# Side-chain recognition between a minibinder and a phosphatase

The target is a protein-serine/threonine phosphatase from Lophotrochozoa.

Target sequence: MDLNMFSQIAHITEHLFLSSAGAVKSDRIRNLGITNVINCTLEIPNLQLSGVECIQIHVEDAPHARLGIYFDRCADKIHQVSQKGGRTLVHCMAGVSRSASLCIAYMMKYQRLTLKQAYEHVKKRRPVIRPNTGFWRQLIEFERRLFGRTTVKMISSSIGPIPDVYKEETRNMEPPMKSHVCMQEACIIS

Starting binder sequence: DIESELLEYFMLVSDYALYLFGYHEFKKAGGPPKDVEEWRRFLEKMAERIRKRRKELVEKVLEERQ

Computed backbone of the complex, before any changes:
């Protein structure tokens, strides 16, 4: 994993940026011409900066968290800001799951990319992204609602269901118990 | 530095989410009770590490903004 890529503010489009909370500093925000910040943390307060609107989304980075209820709202806000010539930064704590998922949702809704294409676009620009598997289920449902079809599916693995785009990067992960019989053949159904 | 610490934290959170999702599906599919309990305890340890680290990192992010 490239530390330089993690530390940078990723340019997702001309008007959309993605980062960790650690990269959210006044000089960087001003230098990039950012006028809107979507803060996807519970713990980090919004930055107080003149001329910058900050919105906080209170969602945990956990599989059970309901991030999907914000997909339309956040995508619409990013689009509205861009239509007025503004720029949006979306961040969470690490800039890899919650905020990445919101960027992917925007790319689907307003750039008309499939979920797989949107993920690949954001992943190329911020290689460290790894939305949690619960957010993948919500993104898949969002794609179905937008396009009537899906391009990413949940598949079986040794550690349980994963999105198919994670097959290669998780192939060496193993369940935490010592029994080797259960997870790969008998207990993963679907 | 703060960015490398955030990367380490992210890796822990990312792995936790994969294992948590797997745990719920394994339990739902009727996995052996002893293995379900072992998986649950593993997740509890990860969750405690995550909670402690998050608190420390939030404090550091706020300090760097000052």
């Amino acid at each position: 994993m490239d530390l330089n890529m993690f530390s940078q503010i990723a340019h997702i489009t001309e008007h959309l940026f993605l980062s960790s909370a650690g990269a959210v500093k006044s000089d960087r925000i001003r230098n990039l011409g950012i006028t809107n910040v979507i803060n996807c943390t519970l713990e980090i307060p919004n930055l107080q900066l003149s001329g910058v609107e900050c919105i906080q989304i209170h969602v945990e980075d956990a599989p059970h968290a309901r991030l999907g209820i914000y997909f339309d709202r956040c995508a619409d806000k990013i689009h509205q800001v861009s239509q007025k010539g503004g720029r949006t930064l979306v961040h969470c704590m690490a800039g890899v799951s919650r905020s990445a998922s919101l960027c992917i949702a925007y790319m689907m809704k307003y750039q008309r990319l499939t979920l797989k294409q949107a993920y690949e676009h954001v992943k190329k620009r911020r290689p460290v992204i790894r939305p949690n598997t619960g957010f993948w289920r919500q993104l898949i449902e969002f794609e179905r609602r937008l396009f009537g079809r899906t391009t990413v599916k949940m598949i079986s693995s040794s550690i349980g269901p994963i999105p198919d785009v994670y097959k290669e990067e998780t192939r060496n992960m193993e369940p935490p118990m010592k029994s080797h019989v259960c997870m790969q053949e008998a207990c993963i159904i679907s | 530095d703060i960015e490398s610490e955030l990367l380490e934290y992210f890796m822990l959170v990312s792995d936790y989410a994969l294992y948590l999702f797997g745990y719920h599906e394994f339990k739902k599919a009727g996995g052996p009770p002893k293995d379900v309990e072992e998986w649950r305890r593993f997740l509890e340890k990860m969750a405690e590490r995550i909670r402690k680290r998050r608190k420390e990192l939030v404090e550091k992010v706020l300090e760097e903004r000052q």

Every gain, loss or unchanged result described here, like every structure, is computed rather than measured.

## 1. A to N at position 17

Changing A to N at position 17, in the binder's first helix, makes predicted binding far stronger. Alanine rests against target P63, whereas asparagine hydrogen-bonds to the backbone and side chain of target D61. The amide probably satisfies polar groups that a methyl cannot, although the binder also shifts. The edit is carried forward.

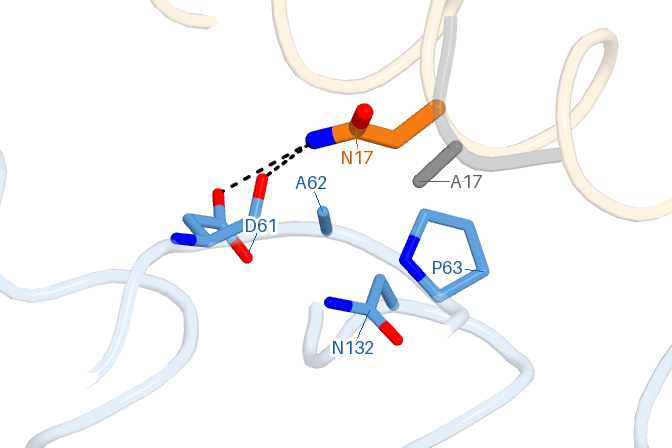
A to N at position 17, with the old side chain gray, the new one orange, and target D61, P63 and N132 blue. These views use one predicted model apiece and draw its polar contacts as dashes; a bond that most other predictions lack is treated as absent in the text.

## 2. F to V at position 42

With F to V at position 42, in the second helix, predicted binding is about the same. Valine keeps the contact with target P176 but loses target E174 as the binder repositions, so the ring appears dispensable. Binder F42 stays.

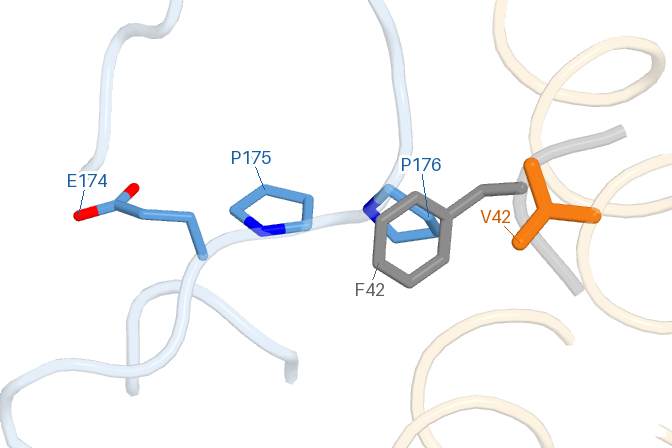
F to V at position 42, beside target E174, P175 and P176.

## 3. F to Y at position 42

F to Y at position 42 weakens predicted binding and is set aside. Tyrosine also keeps target P176 and loses E174, so that loss alone cannot explain the result. Its added hydroxyl may be awkward to accommodate.

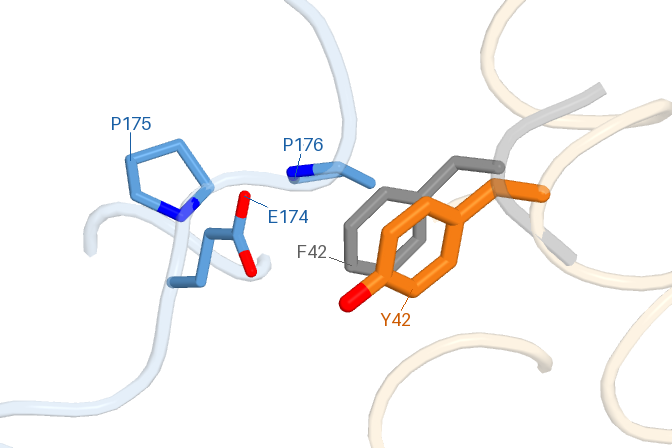
F to Y at position 42, with target E174, P175 and P176.

## 4. W to I at position 39

The variant with W to I at position 39, in the second helix, matches the best design so far in predicted binding. Tryptophan touches target I159, P176 and M177; isoleucine, in a shifted pose, meets P176 and M183. One nonpolar arrangement seems to substitute for another, and binder W39 is retained.

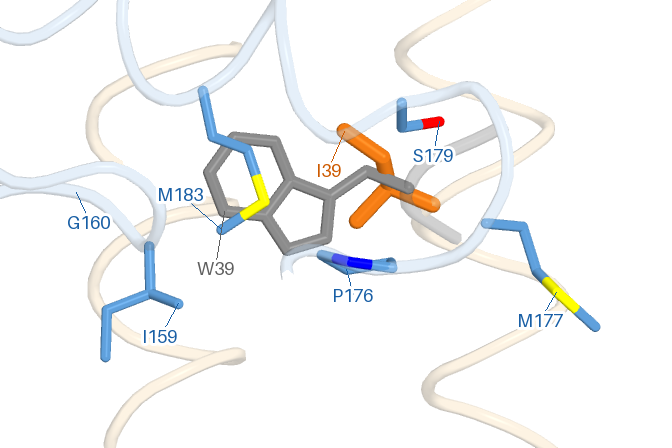
W to I at position 39, among target I159, P176, M177 and M183.

## 5. F to N at position 42

After F to N at position 42, predicted binding is essentially unchanged. The binder shifts, and asparagine loses target E174 but lies against P176 and hydrogen-bonds to its backbone, perhaps offsetting the missing ring. The edit is not kept.

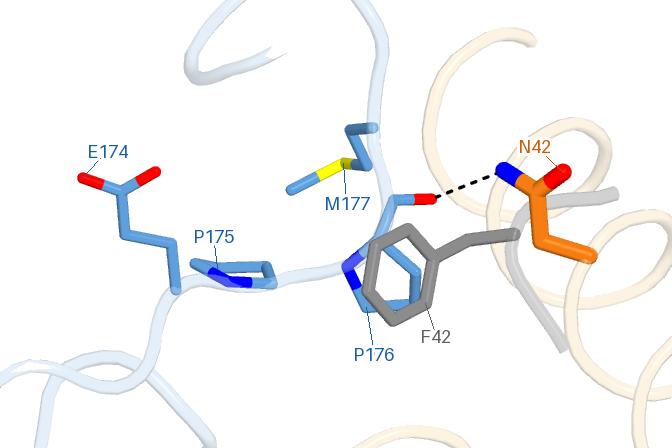
F to N at position 42, near target E174, P176 and M177.

## 6. F to L at position 26

F to L at position 26, in the first helix, gives weaker predicted binding. Phenylalanine lies against target M177 and M183, whose flexible, sulfur-containing side chains suit aromatic rings. Leucine apparently lacks the reach: it makes no lasting target contact, and the pose moves. Binder F26 remains.

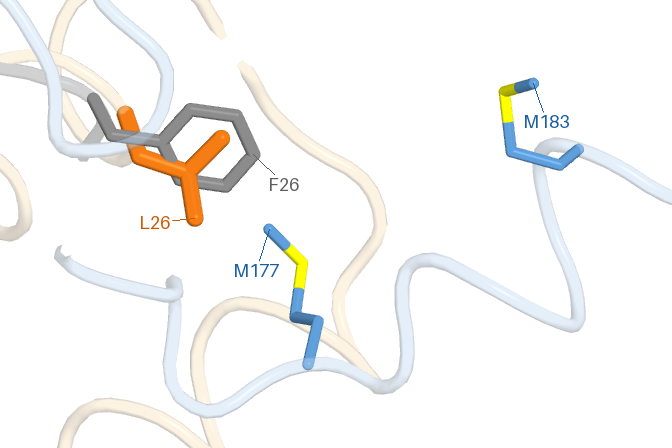
F to L at position 26, with target M177 and M183.

## 7. F to D at position 21

Changing F to D at position 21, in the first helix, leaves predicted binding level. The ring contacts target P63, T133, G134, R137 and P161. With the binder repositioned, aspartate keeps P63, hydrogen-bonds to T133 and forms a salt bridge with R137. These bonds may only repay the lost packing and the cost of desolvating a charge. The edit is not adopted.

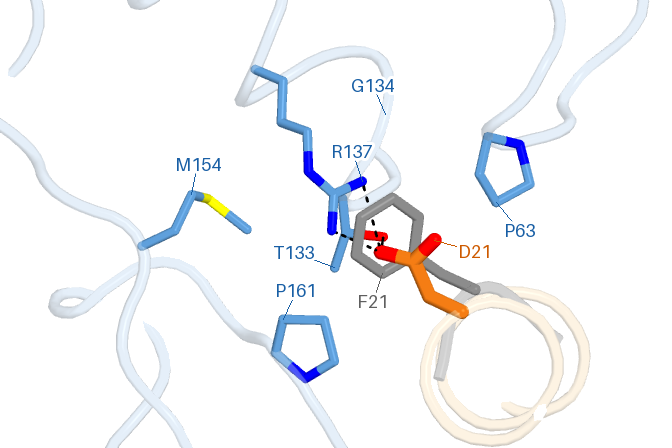
F to D at position 21, among target P63, T133, R137 and P161.

## 8. F to V at position 21

With F to V at position 21, predicted binding is stronger. Valine touches only target P63 and P161, and the binder resettles, bringing its N17 against target N132. A compact nonpolar group may fit these prolines without phenylalanine's bulk or aspartate's charge. This variant becomes the best design so far.

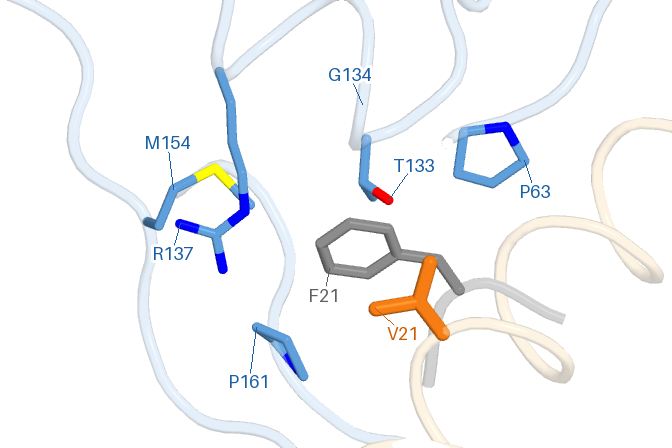
F to V at position 21, with target P63, T133, R137 and P161.

## 9. E to A at position 25

E to A at position 25, in the first helix, has no clear effect on predicted binding. Both residues contact target P161, suggesting that the carboxylate adds little. Binder E25 stays.

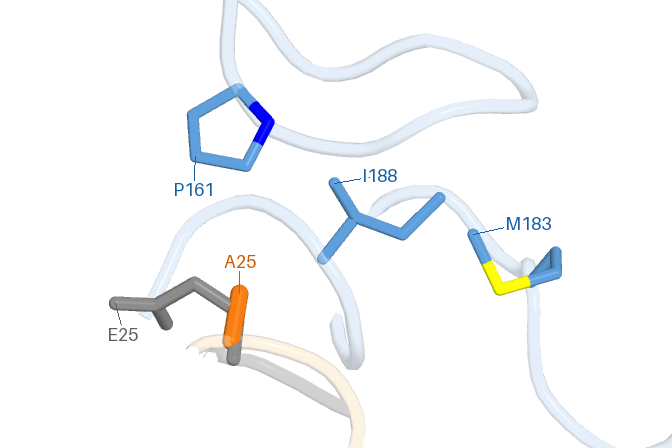
E to A at position 25, near target P161 and M183.

## 10. A to K at position 29

For A to K at position 29, in the first helix, predicted binding holds steady. Neither residue consistently touches the target, so the new charge probably faces solvent. The edit is left out.

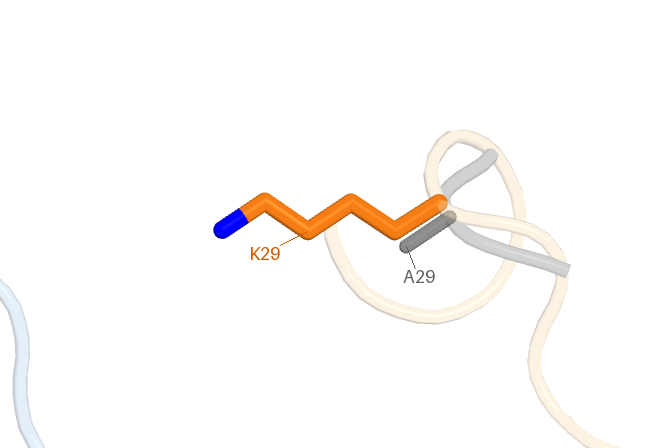
A to K at position 29, with no target residue close enough to draw.

## 11. N to L at position 17

N to L at position 17 makes predicted binding far weaker. Leucine cannot reproduce asparagine's hydrogen bond to the backbone of target D61 and may crowd target P63 and N132. This fits asparagine's advantage over alanine, but remains an inference because the variant cannot be placed reliably. Binder N17 is kept.

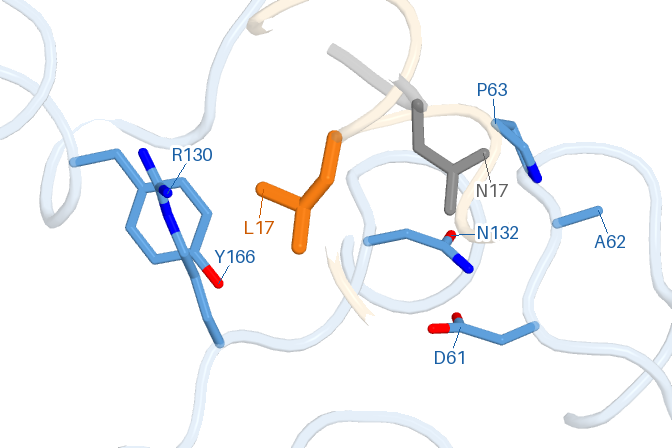
N to L at position 17, overlaid on the earlier design's pose beside target D61, P63 and N132.

## 12. S to P at position 14

With S to P at position 14, predicted binding is much weaker, and the edit is discarded. Serine hydrogen-bonds to target R130 from within the first helix. Proline lacks both the hydroxyl and a backbone NH, so it may distort the helix as well as remove that bond. The variant's position is too uncertain to assign contacts.

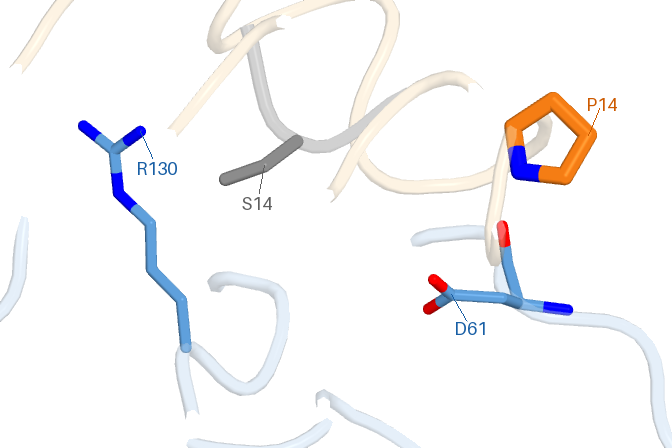
S to P at position 14, overlaid on the earlier design's pose near target D61 and R130.

## 13. E to L at position 3

E to L at position 3, early in the first helix, weakens predicted binding. Glutamate touches target Q8 and hydrogen-bonds to target S20, while leucine merely rests against target S7. This polar patch seems to prefer a hydrogen-bonding partner, and binder E3 remains.

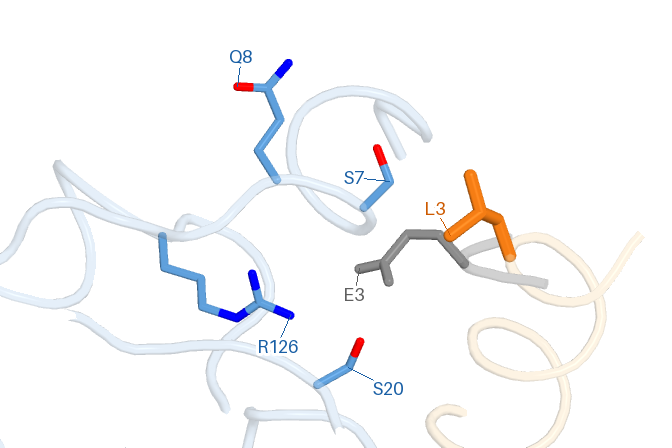
E to L at position 3, among target S7, Q8, S20 and R126.

## 14. W to Y at position 39

W to Y at position 39 yields similar predicted binding and is not retained. The smaller ring keeps target P176 and M177 while giving up P175 and M183, which suggests those contacts contribute little.

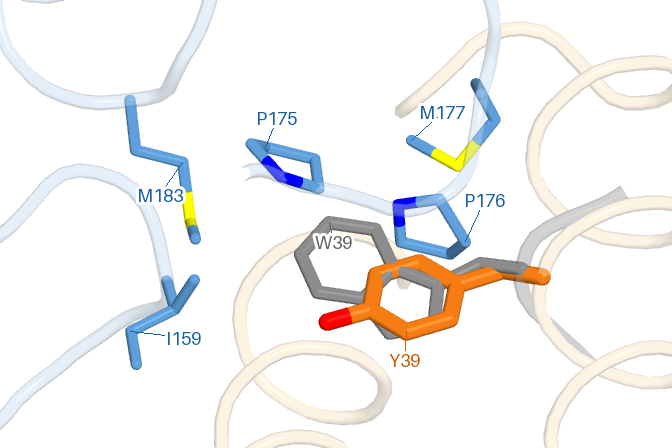
W to Y at position 39, with target P175, P176, M177 and M183.

## 15. W to V at position 39

After W to V at position 39, predicted binding is again about the same. Valine maintains none of tryptophan's target contacts, and the salt bridge from binder D15 to target R130 disappears. Binder Y9 and F42 gain contacts with target M93 and M177, respectively, but these do not clearly explain the tolerance. Binder W39 stays.

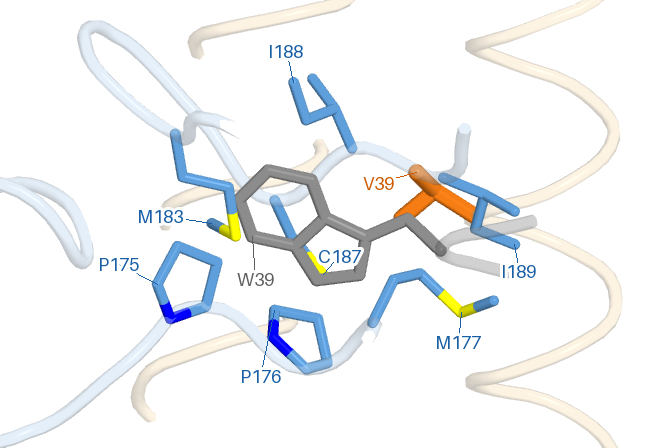
W to V at position 39, near target P175, P176, M177 and M183.

## 16. F to G at position 10

F to G at position 10, in the first helix, strengthens predicted binding. Phenylalanine contacts target D61, A94 and V96; glycine only grazes A94 and V96. Meanwhile binder L6, Y9 and V13 gain contacts with target S20, M93 and D61, respectively. Removing the ring may let these neighbors settle closer, outweighing glycine's usual cost in a helix. The edit is carried forward.

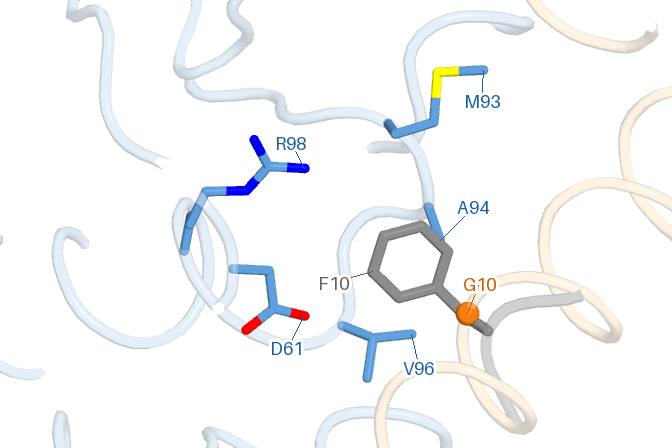
F to G at position 10, beside target D61, M93, A94 and V96.

## 17. D to S at position 35

D to S at position 35, in the second helix, leaves predicted binding much as it is. Serine keeps the contact with target M177 but loses the hydrogen bond to target S179, which is apparently expendable. The edit is not adopted.

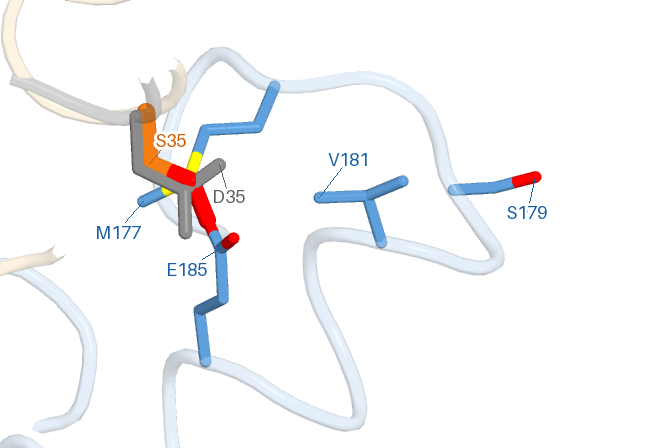
D to S at position 35, near target M177 and S179.

## What the target wants from a binder

The best design overall combines A to N at position 17, F to V at position 21 and F to G at position 10. Its predicted binding is far stronger than the starting design's, and its interface is modelled with confidence.

Final binder sequence: DIESELLEYGMLVSDYNLYLVGYHEFKKAGGPPKDVEEWRRFLEKMAERIRKRRKELVEKVLEERQ

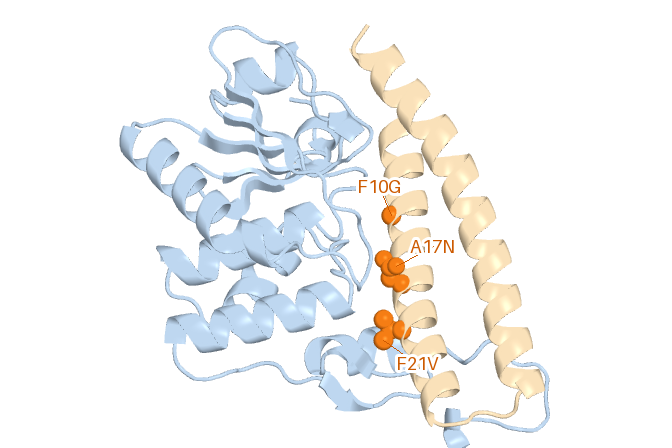
The final complex, with the target pale blue, the binder pale orange and the side chains that differ from the start as orange spheres.

The predictions favor a first helix with well-placed polar groups: asparagine at position 17 for the backbone of target D61, serine at 14 for target R130, and glutamate at 3 for target S20. They also favor matching size to site, with glycine at 10 opposite target A94 and V96, valine at 21 against target P63 and P161, and phenylalanine at 26 reaching target M177 and M183.

Binder positions 25, 29, 35 and 39 tolerate the edits tried, and 42 accepts valine or asparagine. The predictions argue against leucine at 3, 17 or 26, proline at 14, tyrosine at 42, and phenylalanine at 10 or 21, where a residue that touches less of the target serves better.